The target is a DUF4926 domain-containing protein from Planctomycetia, or possibly one domain of it.

Target sequence: MPAYDLQKAEDLKRTWTDRLVMAKADKPELKRFEGKVGRVVTVNWSGKALVDFSDGAWYDIPASEEYLTPLAPDDPNRAKYDPKANSAQAHPERKS

Starting nanobody (VHH) binder, numbered sequentially along the chain: QVQLVESGGGLVQAGGSLRLSCAASGLTSSIYMVGWFRQAPGKEREFVAAIDRGGKIDYADSVKGRFTISRDNSKNTQYLQMNSLKPEDTAVYYCAAMVLVSPRRGIFEDYWGQGTQVTVSS

Folding the sequences together gives this model.
């Protein structure tokens, strides 16, 4: 995102943080997450959501509906998210 | 808590270079991302550069190719090398840290330095 100010960063964080999402698997780099439900831990200053898919890591994915689909509050897929994965350690040494 | 202290700002002619430093202290093992924002008078504080714990770096398009962020983990210090400076780079530069304050809940807080002035004259 070219001209990226602090208010835009805070707005993205407010919009996305703690939401359950599915990655848009039509993007080749996200195919590995097809069918998985993740939780957005936060949005960093580069506009990337840090997504926890319950595998012990947090993945950088652009915080936009082009890349992530937020789950509605009544979406049955919400049950696929395992919240215990988020307690393992201070963001397990992310490889991104 | 994390404390951040910037240094290295000043006055420089267009085309010149400056190197900013930011020393972190306190709960530095919980820092996920460090970086720089800048604020010119009357404008919002804008992103400049960041480096995350894994070494992934991002730059604002306006500084790409001219600025380089780096870090020395043994000293808990990050640096911003600013080359080919332009008058439009004039701003207060703020060191920032994204800190994981609750690992179990995945809660982050932002911490800020007090800022260092960079002035680029034509």
């Amino acid at each position: 995102m070219p001209a990226y100010d602090l208010q835009k960063a805070e707005d993205l964080k407010r919009t996305w943080t703690d939401r359950l999402v599915m990655a848009k698997a039509d993007k080749p780099e996200l195919k590995r997450f097809e069918g998985k439900v993740g939780r957005v831990v936060t949005v960093n200053w580069s506009g990337k959501a840090l997504v926890d898919f319950s595998d012990g890591a947090w993945y950088d994915i652009p915080a936009s509906e082009e890349y992530l689909t937020p789950l509605a509050p009544d979406d049955p897929n919400r049950a696929k998210y395992d919240p215990k994965a988020n307690s393992a350690q201070a963001h397990p040494e992310r490889k991104s | 808590q994390v404390q951040l202290v910037e240094s290295g700002g000043g006055l420089v002619q267009a085309g010149g270079s400056l190197r900013l430093s930011c020393a972190a202290s306190g709960l530095t093992s919980s820092i996920y991302m460090v970086g720089w924002f800048r604020q010119a008078p009357g404008k919002e504080r804008e992103f400049v550069a960041a480096i995350d714990r894994g070494g992934k770096i991002d730059y604002a398009d306006s500084v790409k190719g001219r600025f380089t962020i780096s870090r020395d983990n043994s000293k808990n210090t990050q640096y911003l090398q600013m080359n080919s400076l332009k008058p439009e780079d004039t701003a207060v530069y703020y060191c920032a840290a994204m800190v994981l304050v609750s690992p179990r809940r995945g809660i982050f807080e932002d911490y800020w330095g007090q800022g260092t002035q960079v002035t680029v004259s034509s």

All structures and outcomes are computed rather than measured, with each effect inferred by comparing predicted interfaces.

## Variant 1: positions 32, 35 and 100

If Tyr32Phe, Gly35Phe and Leu100Phe are applied to the binder, binding is predicted to fall sharply. Originally, Tyr32 in CDR1 hydrogen-bonds to target Asn44 and rests on target Leu50, Gly35 grazes target Trp45, and Leu100 in CDR3 lies against target Trp58. The variant cannot be placed reliably on the target. The lost hydroxyl or the added bulk could be responsible, and the starting design remains the running best.

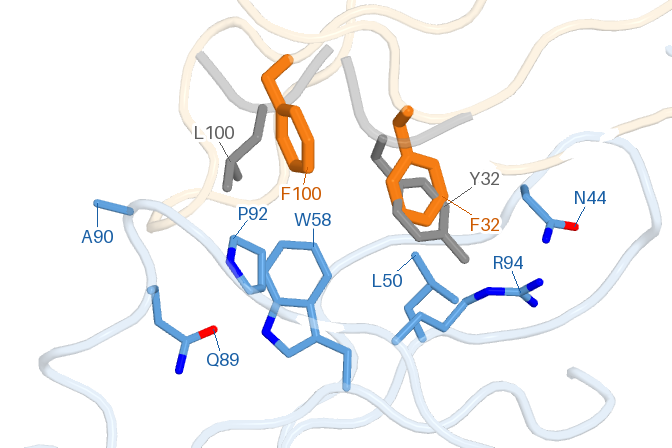
Binder changes Tyr32Phe and Leu100Phe near target Asn44, Leu50 and Trp58, with old side chains in gray, new ones in orange and target residues in blue. Throughout, dashed lines are the polar contacts of just the one model drawn; some don't hold up in repeat predictions, and the text doesn't count them.

## Variant 2: positions 34 and 106

As a result of Val34Thr and Gly106Pro, predicted affinity is neither gained nor lost. Position 34 in CDR1 only brushes target Trp45 with either side chain. In CDR3, Gly106 hardly reaches target Val41, whereas the proline ring settles against both Val41 and target Trp58. Binder Met98 meanwhile loses contact with target Thr42, which may offset that addition. Neither change is kept.

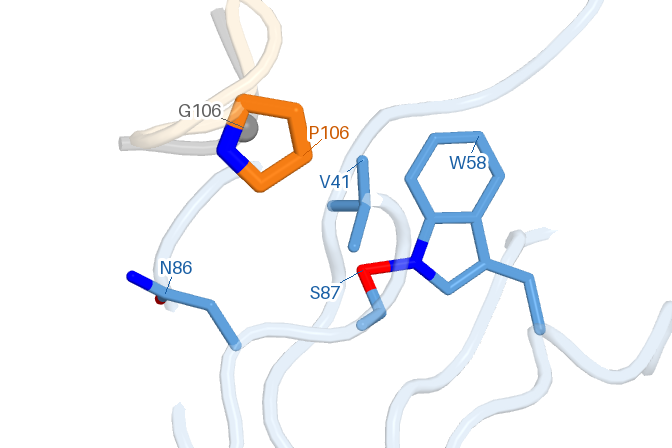
Binder change Gly106Pro with target Val41, Trp58, Asn86 and Ser87.

## Variant 3: positions 58, 98 and 108

In comparison to the running best, the binder carrying Asp58Gln, Met98Tyr and Phe108Trp shows a large predicted loss of affinity. Asp58 in CDR2 had hydrogen-bonded to target Ser46. In CDR3, Met98 had covered target Thr42, Asn44 and Trp45, and Phe108 target Val41, Thr42 and Trp58. No dependable binding mode emerges. Enlarging two side chains that share target Thr42 may cause crowding, although no single change can be blamed. All three are discarded.

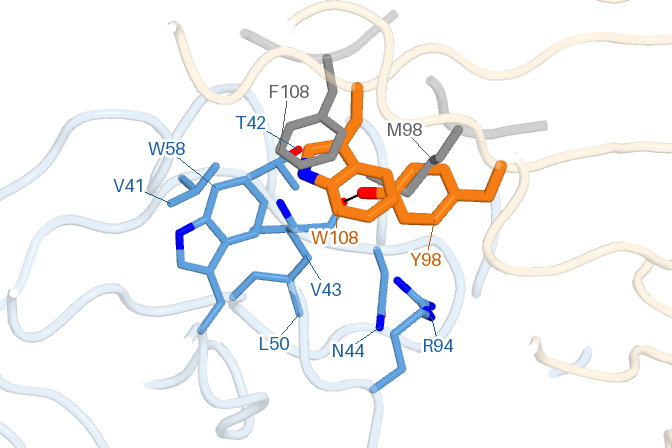
Binder changes Met98Tyr and Phe108Trp with target Val41, Thr42, Asn44 and Trp58.

## Variant 4: position 106

Gly106Pro alone leaves predicted affinity essentially flat. Proline again replaces a glancing contact with closer packing against target Val41 and Trp58, and binder Met98 again parts from target Thr42. This exchange therefore follows from the proline and does not require Val34Thr. The running best is unchanged.

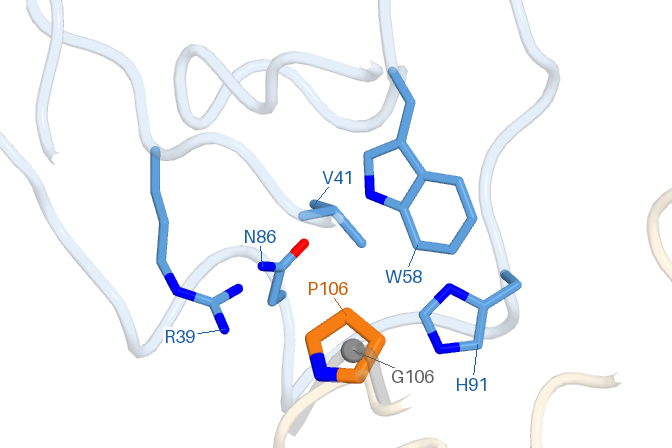
Binder change Gly106Pro with target Arg39, Val41 and Trp58.

## Variant 5: positions 32 and 56

The model suggests that Tyr32Asn and Lys56His severely hinder recognition of the target. Asparagine lacks the ring that lay on target Leu50. Histidine, shorter and mostly neutral, is a poor substitute for Lys56 of CDR2 in its salt bridge with target Asp60, although it should ease repulsion from target Lys48. The modelled complex is too uncertain to show new contacts, and the pair is dropped.

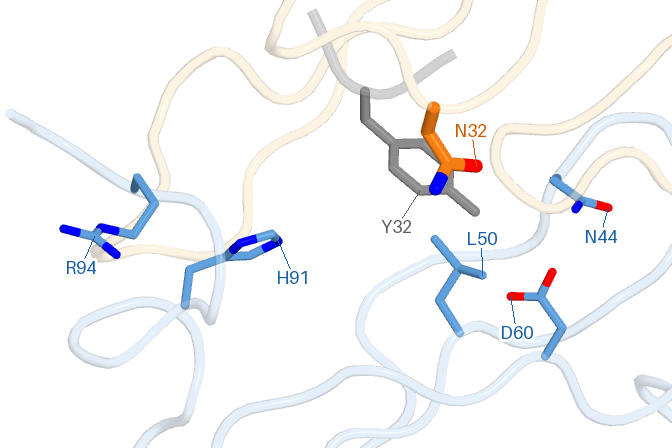
Binder change Tyr32Asn with target Asn44, Leu50 and Asp60.

## Variant 6: positions 58 and 110

In the variant with Asp58Glu and Asp110His, predicted recognition is much poorer. Asp110 in CDR3 had touched target Trp45 and formed a salt bridge with target Lys13, despite the like charge of target Glu10 nearby. Histidine gives up that negative charge, while glutamate lengthens the side chain that bonded to target Ser46. Either could explain why no credible complex is found, and neither is retained.

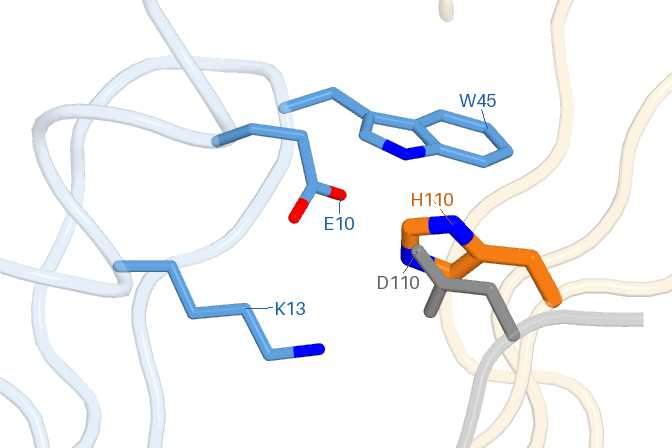
Binder change Asp110His with target Glu10, Lys13 and Trp45.

## Variant 7: position 108

If Phe108Tyr is applied by itself, binding is expected to drop steeply. Phenylalanine sits on the largely nonpolar patch formed by target Val41, Thr42 and Trp58, and adding just a hydroxyl leaves the binder without a reliable placement. The patch probably offers that polar group neither room nor a suitable partner. Phe108 stays.

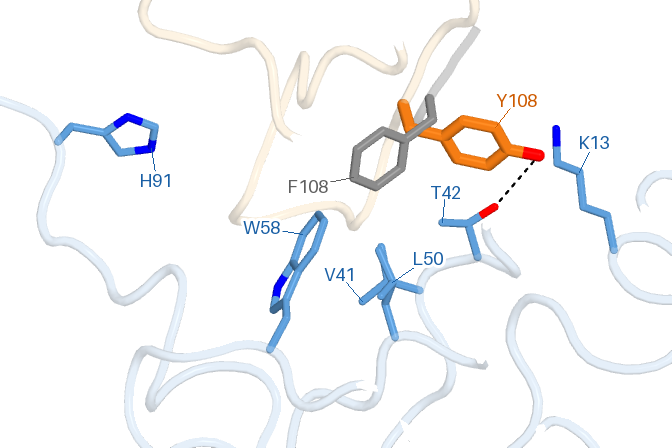
Binder change Phe108Tyr with target Val41, Thr42, Leu50 and Trp58.

## Variant 8: positions 33, 100 and 103

As a result of Met33Trp, Leu100Tyr and Pro103Gln, predicted affinity is lost. Tryptophan in CDR1 keeps the methionine's contacts with target Asn44 and Trp45 and extends to target Leu50 and Arg94. Tyr100 still meets target Trp58, and position 103 in CDR3 remains peripheral. However, binder Met98 loses target Thr42, and binder Lys56 now lies near the like charge of target Arg94. These costs may outweigh the wider coverage, and the changes are set aside.

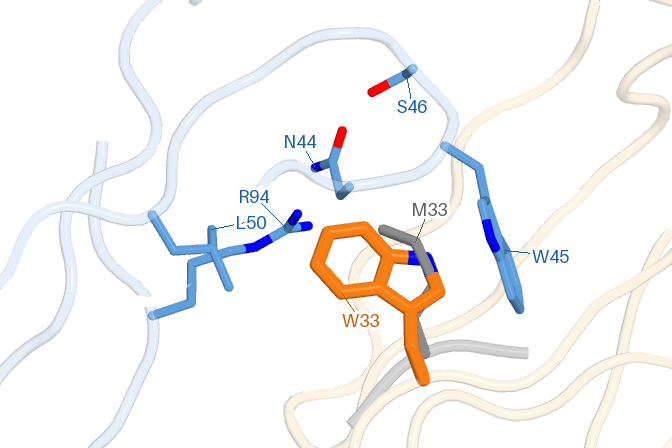
Binder change Met33Trp with target Asn44, Trp45, Leu50 and Arg94.

## Variant 9: position 31

In comparison to the running best, the binder carrying Ile31Leu shows a predicted gain in affinity. Neither side chain at this CDR1 position makes lasting contact with the target, but the binder shifts. Its Tyr32 gains a hydrogen bond to target Asp60, and its Met33 and Ala50 meet target Tyr4. Framework residues Arg45 and Phe47 give up backbone hydrogen bonds to target Leu6 and Tyr4, respectively, and Phe47 leaves target Trp45. The benefit appears indirect, perhaps arising from the shape of the loop. This variant becomes the running best.

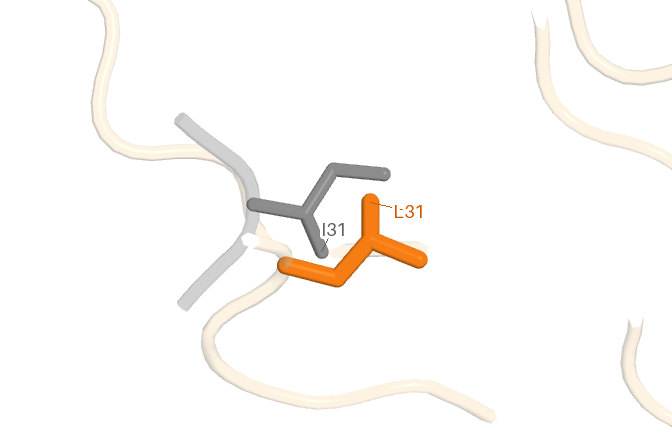
Binder change Ile31Leu, with no target residue close enough to be drawn.

## Variant 10: positions 34, 102 and 106

With Val34Thr, Ser102Arg and Gly106Pro together, predicted affinity goes up. Thr34 still only skims target Trp45, and Arg102 in CDR3 brings a like charge near target Arg39, where serine had no stable contact. Pro106, unlike the loosely engaged glycine, hydrogen-bonds through its backbone to target Arg39 and lies against target Trp58, Asn86, Ser87 and Ala88.

Elsewhere in the binder, Arg105 gains a salt bridge with target Asp18, Pro103 a backbone hydrogen bond with target Ala88, and Tyr32 contact with target Thr42, while Leu100 leaves target Trp58. Val34Thr and Gly106Pro were neutral earlier, so the gain may depend on Leu31, Arg102 or the combination. All three changes are carried forward.

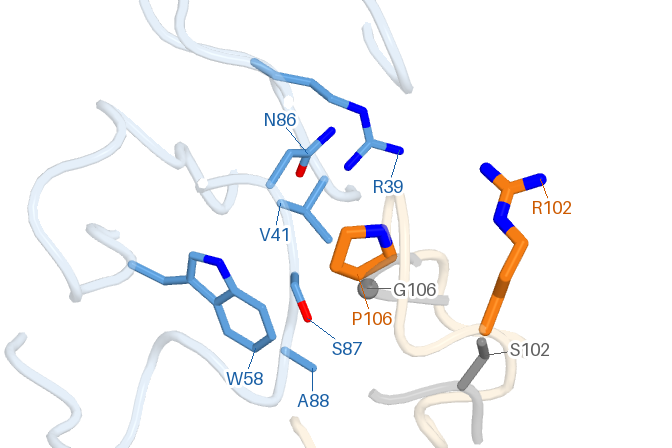
Binder changes Gly106Pro and Ser102Arg with target Arg39, Trp58, Ser87 and Ala88.

## Variant 11: positions 107 and 109

The model suggests that Ile107Glu and Glu109Lys enhance recognition of the target. Both lie in CDR3, where position 107 only brushes target Val41 before and after, and position 109 has no persistent target contact. Binder Arg102 is no longer close to target Arg39, which may relieve repulsion, but binder Pro103 loses its bond to target Ala88. The contacts do not clearly explain the gain. Both changes join the running best.

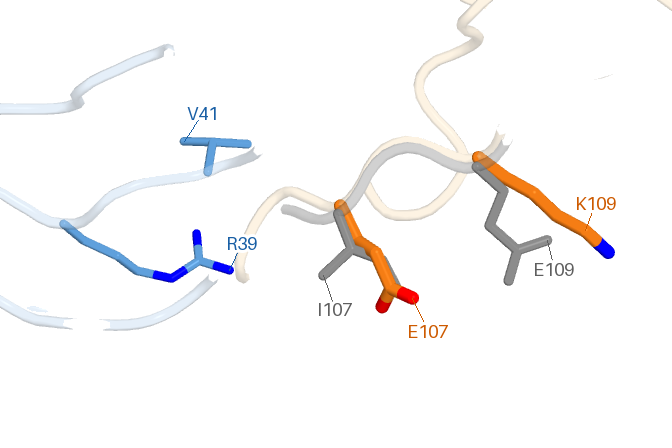
Binder changes Ile107Glu and Glu109Lys with target Arg39 and Val41.

## Variant 12: position 32

In the Tyr32Leu variant, predicted recognition is intact, though no better. Tyrosine by now touches target Thr42, Asn44, Leu50 and Asp60, and hydrogen-bonds to Asn44 and Asp60. Leucine keeps only the contact with target Leu50. In this background the hydrogen bonds thus seem dispensable, perhaps because they barely repay the cost of displacing water. The running best retains tyrosine.

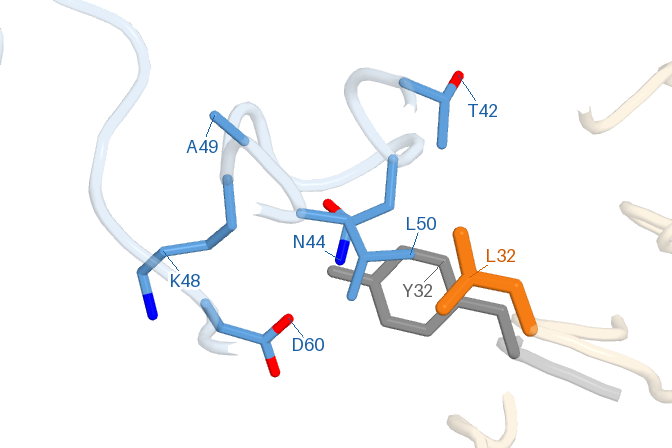
Binder change Tyr32Leu with target Thr42, Asn44, Leu50 and Asp60.

## Variant 13: positions 106 and 108

If Pro106Val and Phe108Tyr are applied, binding is predicted to weaken greatly. Valine preserves the proline's backbone bond to target Arg39 and its contacts with target Val41 and Trp58. Tyr108, by contrast, leaves target Val41, Leu50 and Trp58, keeping Thr42 and reaching Lys13. Binder Asp110 also loses a hydrogen bond to target Trp45, while binder Leu100 gains contact with target Leu50. Given its effect alone in variant 7, the tyrosine is the likelier cause. Neither change is kept.

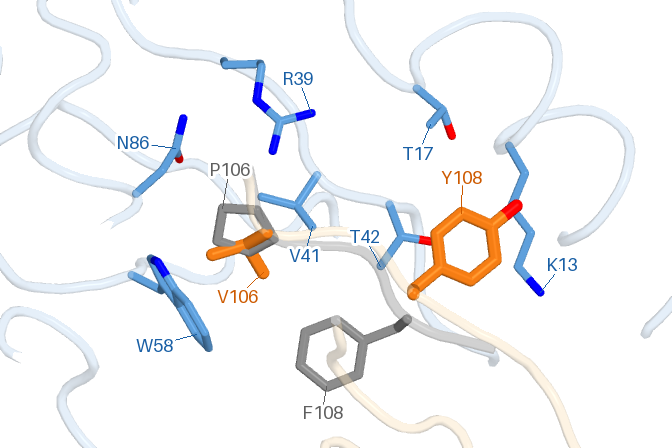
Binder changes Pro106Val and Phe108Tyr with target Lys13, Val41, Thr42 and Trp58.

## Variant 14: positions 54 and 104

As a result of Gly54Arg and Arg104Glu, predicted affinity hardly moves. Gly54 in CDR2 only grazed target Arg94, whereas arginine forms a salt bridge with target Asp60. Position 104 in CDR3 stays loosely associated with target Ser87 despite its reversed charge, and binder Pro103 and Pro106 regain contact with target Ala88. These additions may be too exposed to water to matter, and the running best stands.

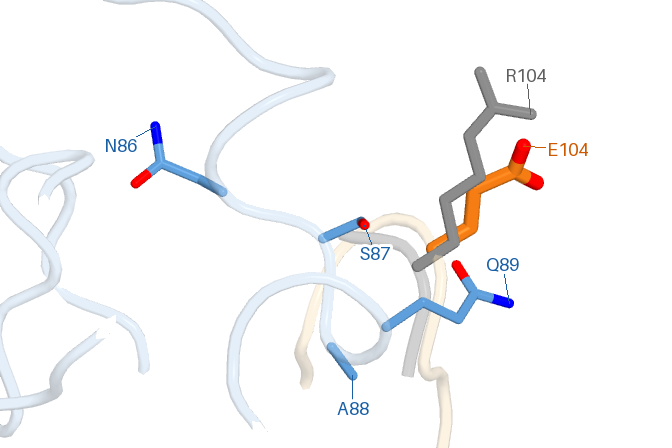
Binder change Arg104Glu with target Ser87, Ala88 and Gln89.

## Variant 15: positions 32, 103 and 104

In comparison to the running best, the binder carrying Tyr32Arg, Pro103Asn and Arg104Lys shows a predicted loss of affinity. Arg32 keeps target Leu50 and forms salt bridges with target Asp60 and Glu93, but gives up target Thr42 and Asn44. Asn103 bonds to the backbone of target Ala88, which proline only brushed, and Lys104 remains marginal. Partly burying a charge or loosening CDR3 might cost more than these bonds return, but the causes cannot be separated. The changes are dropped.

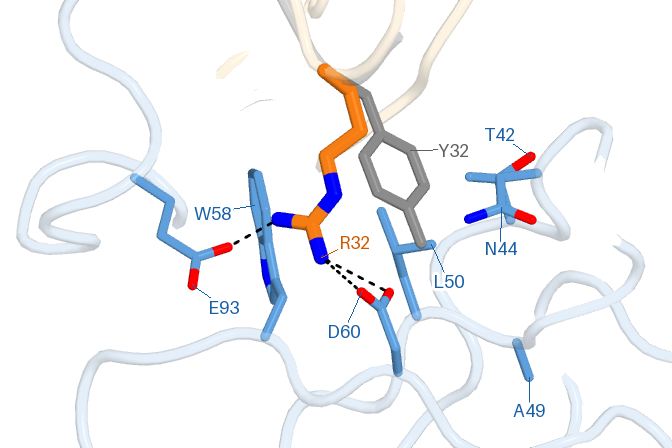
Binder change Tyr32Arg with target Leu50, Asp60 and Glu93.

## Variant 16: position 96

Ala96Met, at the base of CDR3, sends predicted affinity down. Both side chains lie against target Trp45, and the only new contact is the restored backbone bond between binder Pro103 and target Ala88. The contacts leave the loss unexplained, although the space beside the target's indole ring may simply suit a methyl group better than a long side chain. Alanine is retained.

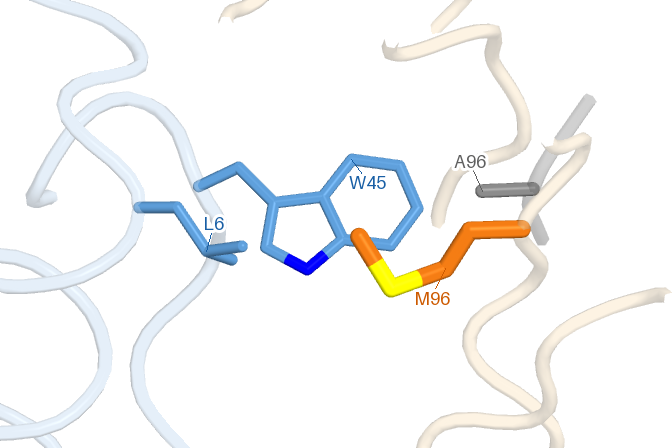
Binder change Ala96Met with target Leu6 and Trp45.

## Variant 17: position 98

The model suggests that Met98Arg strongly hinders recognition of the target. Methionine spans target Thr42, Asn44 and Trp45. Arginine keeps only Trp45 of these and hydrogen-bonds to the backbone of target Val43, while bringing its positive charge close to target Lys13. The binder shifts, restoring the framework contacts lost in variant 9 but pulling its Tyr32 away from target Thr42 and Asn44. Repulsion and poorer packing probably both contribute, and methionine stays.

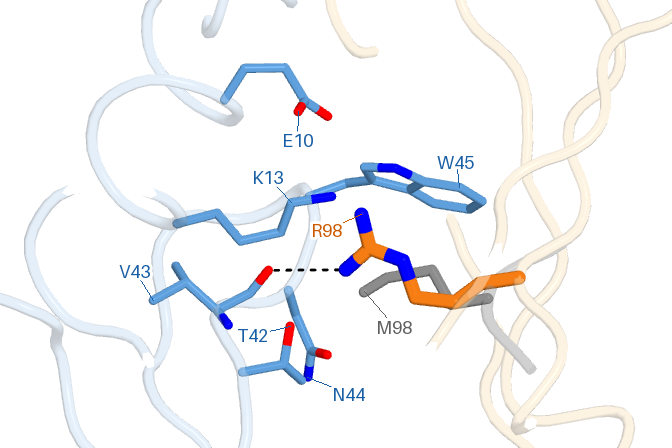
Binder change Met98Arg with target Lys13, Thr42, Val43 and Trp45.

## The final design and what the target favors

The best design overall is variant 11, which carries Ile31Leu, Val34Thr, Ser102Arg, Gly106Pro, Ile107Glu and Glu109Lys. Its interface is modelled with confidence, and it is predicted to bind far better than the starting design.

Final sequence: QVQLVESGGGLVQAGGSLRLSCAASGLTSSLYMTGWFRQAPGKEREFVAAIDRGGKIDYADSVKGRFTISRDNSKNTQYLQMNSLKPEDTAVYYCAAMVLVRPRRPEFKDYWGQGTQVTVSS

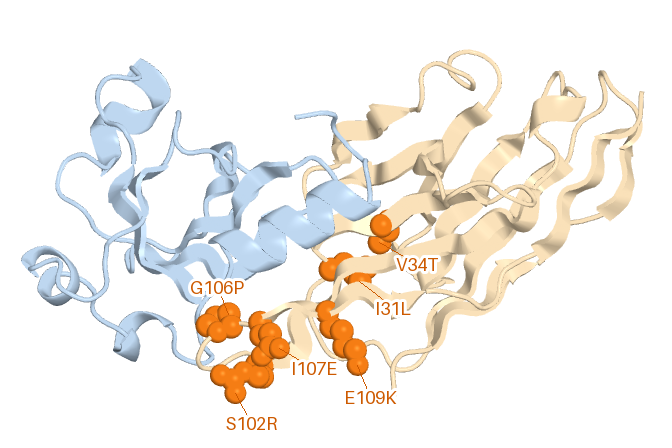
The final complex, with the target in pale blue, the binder in pale orange and side chains that differ from the start as orange spheres.

The predictions favor a largely nonpolar core over the target's Val41, Thr42, Asn44, Trp45, Leu50 and Trp58. On the binder, this means phenylalanine at 108, an uncharged side chain such as methionine at 98, and a small one such as alanine at 96. Position 32 accepts tyrosine or leucine against target Leu50. Binder Met33, Phe37, Phe47 and Trp112 extend the modelled surface across target Tyr4, Leu6 and Trp45. Around this core, the best design pairs its Asp110 with target Lys13, its Arg105 with target Asp18 and the backbone of its Pro106 with target Arg39, although none of these interactions is tested in isolation.

The predictions argue against a hydroxyl on the ring at binder position 108, a positive charge at 98 and extra bulk at 96. Variants with new salt bridges to target Asp60 bring no computed gain. Improvement comes instead from leucine at 31 and from combined changes mostly in CDR3, which suggests that residues setting the shape of the loops deserve attention alongside those that touch the target.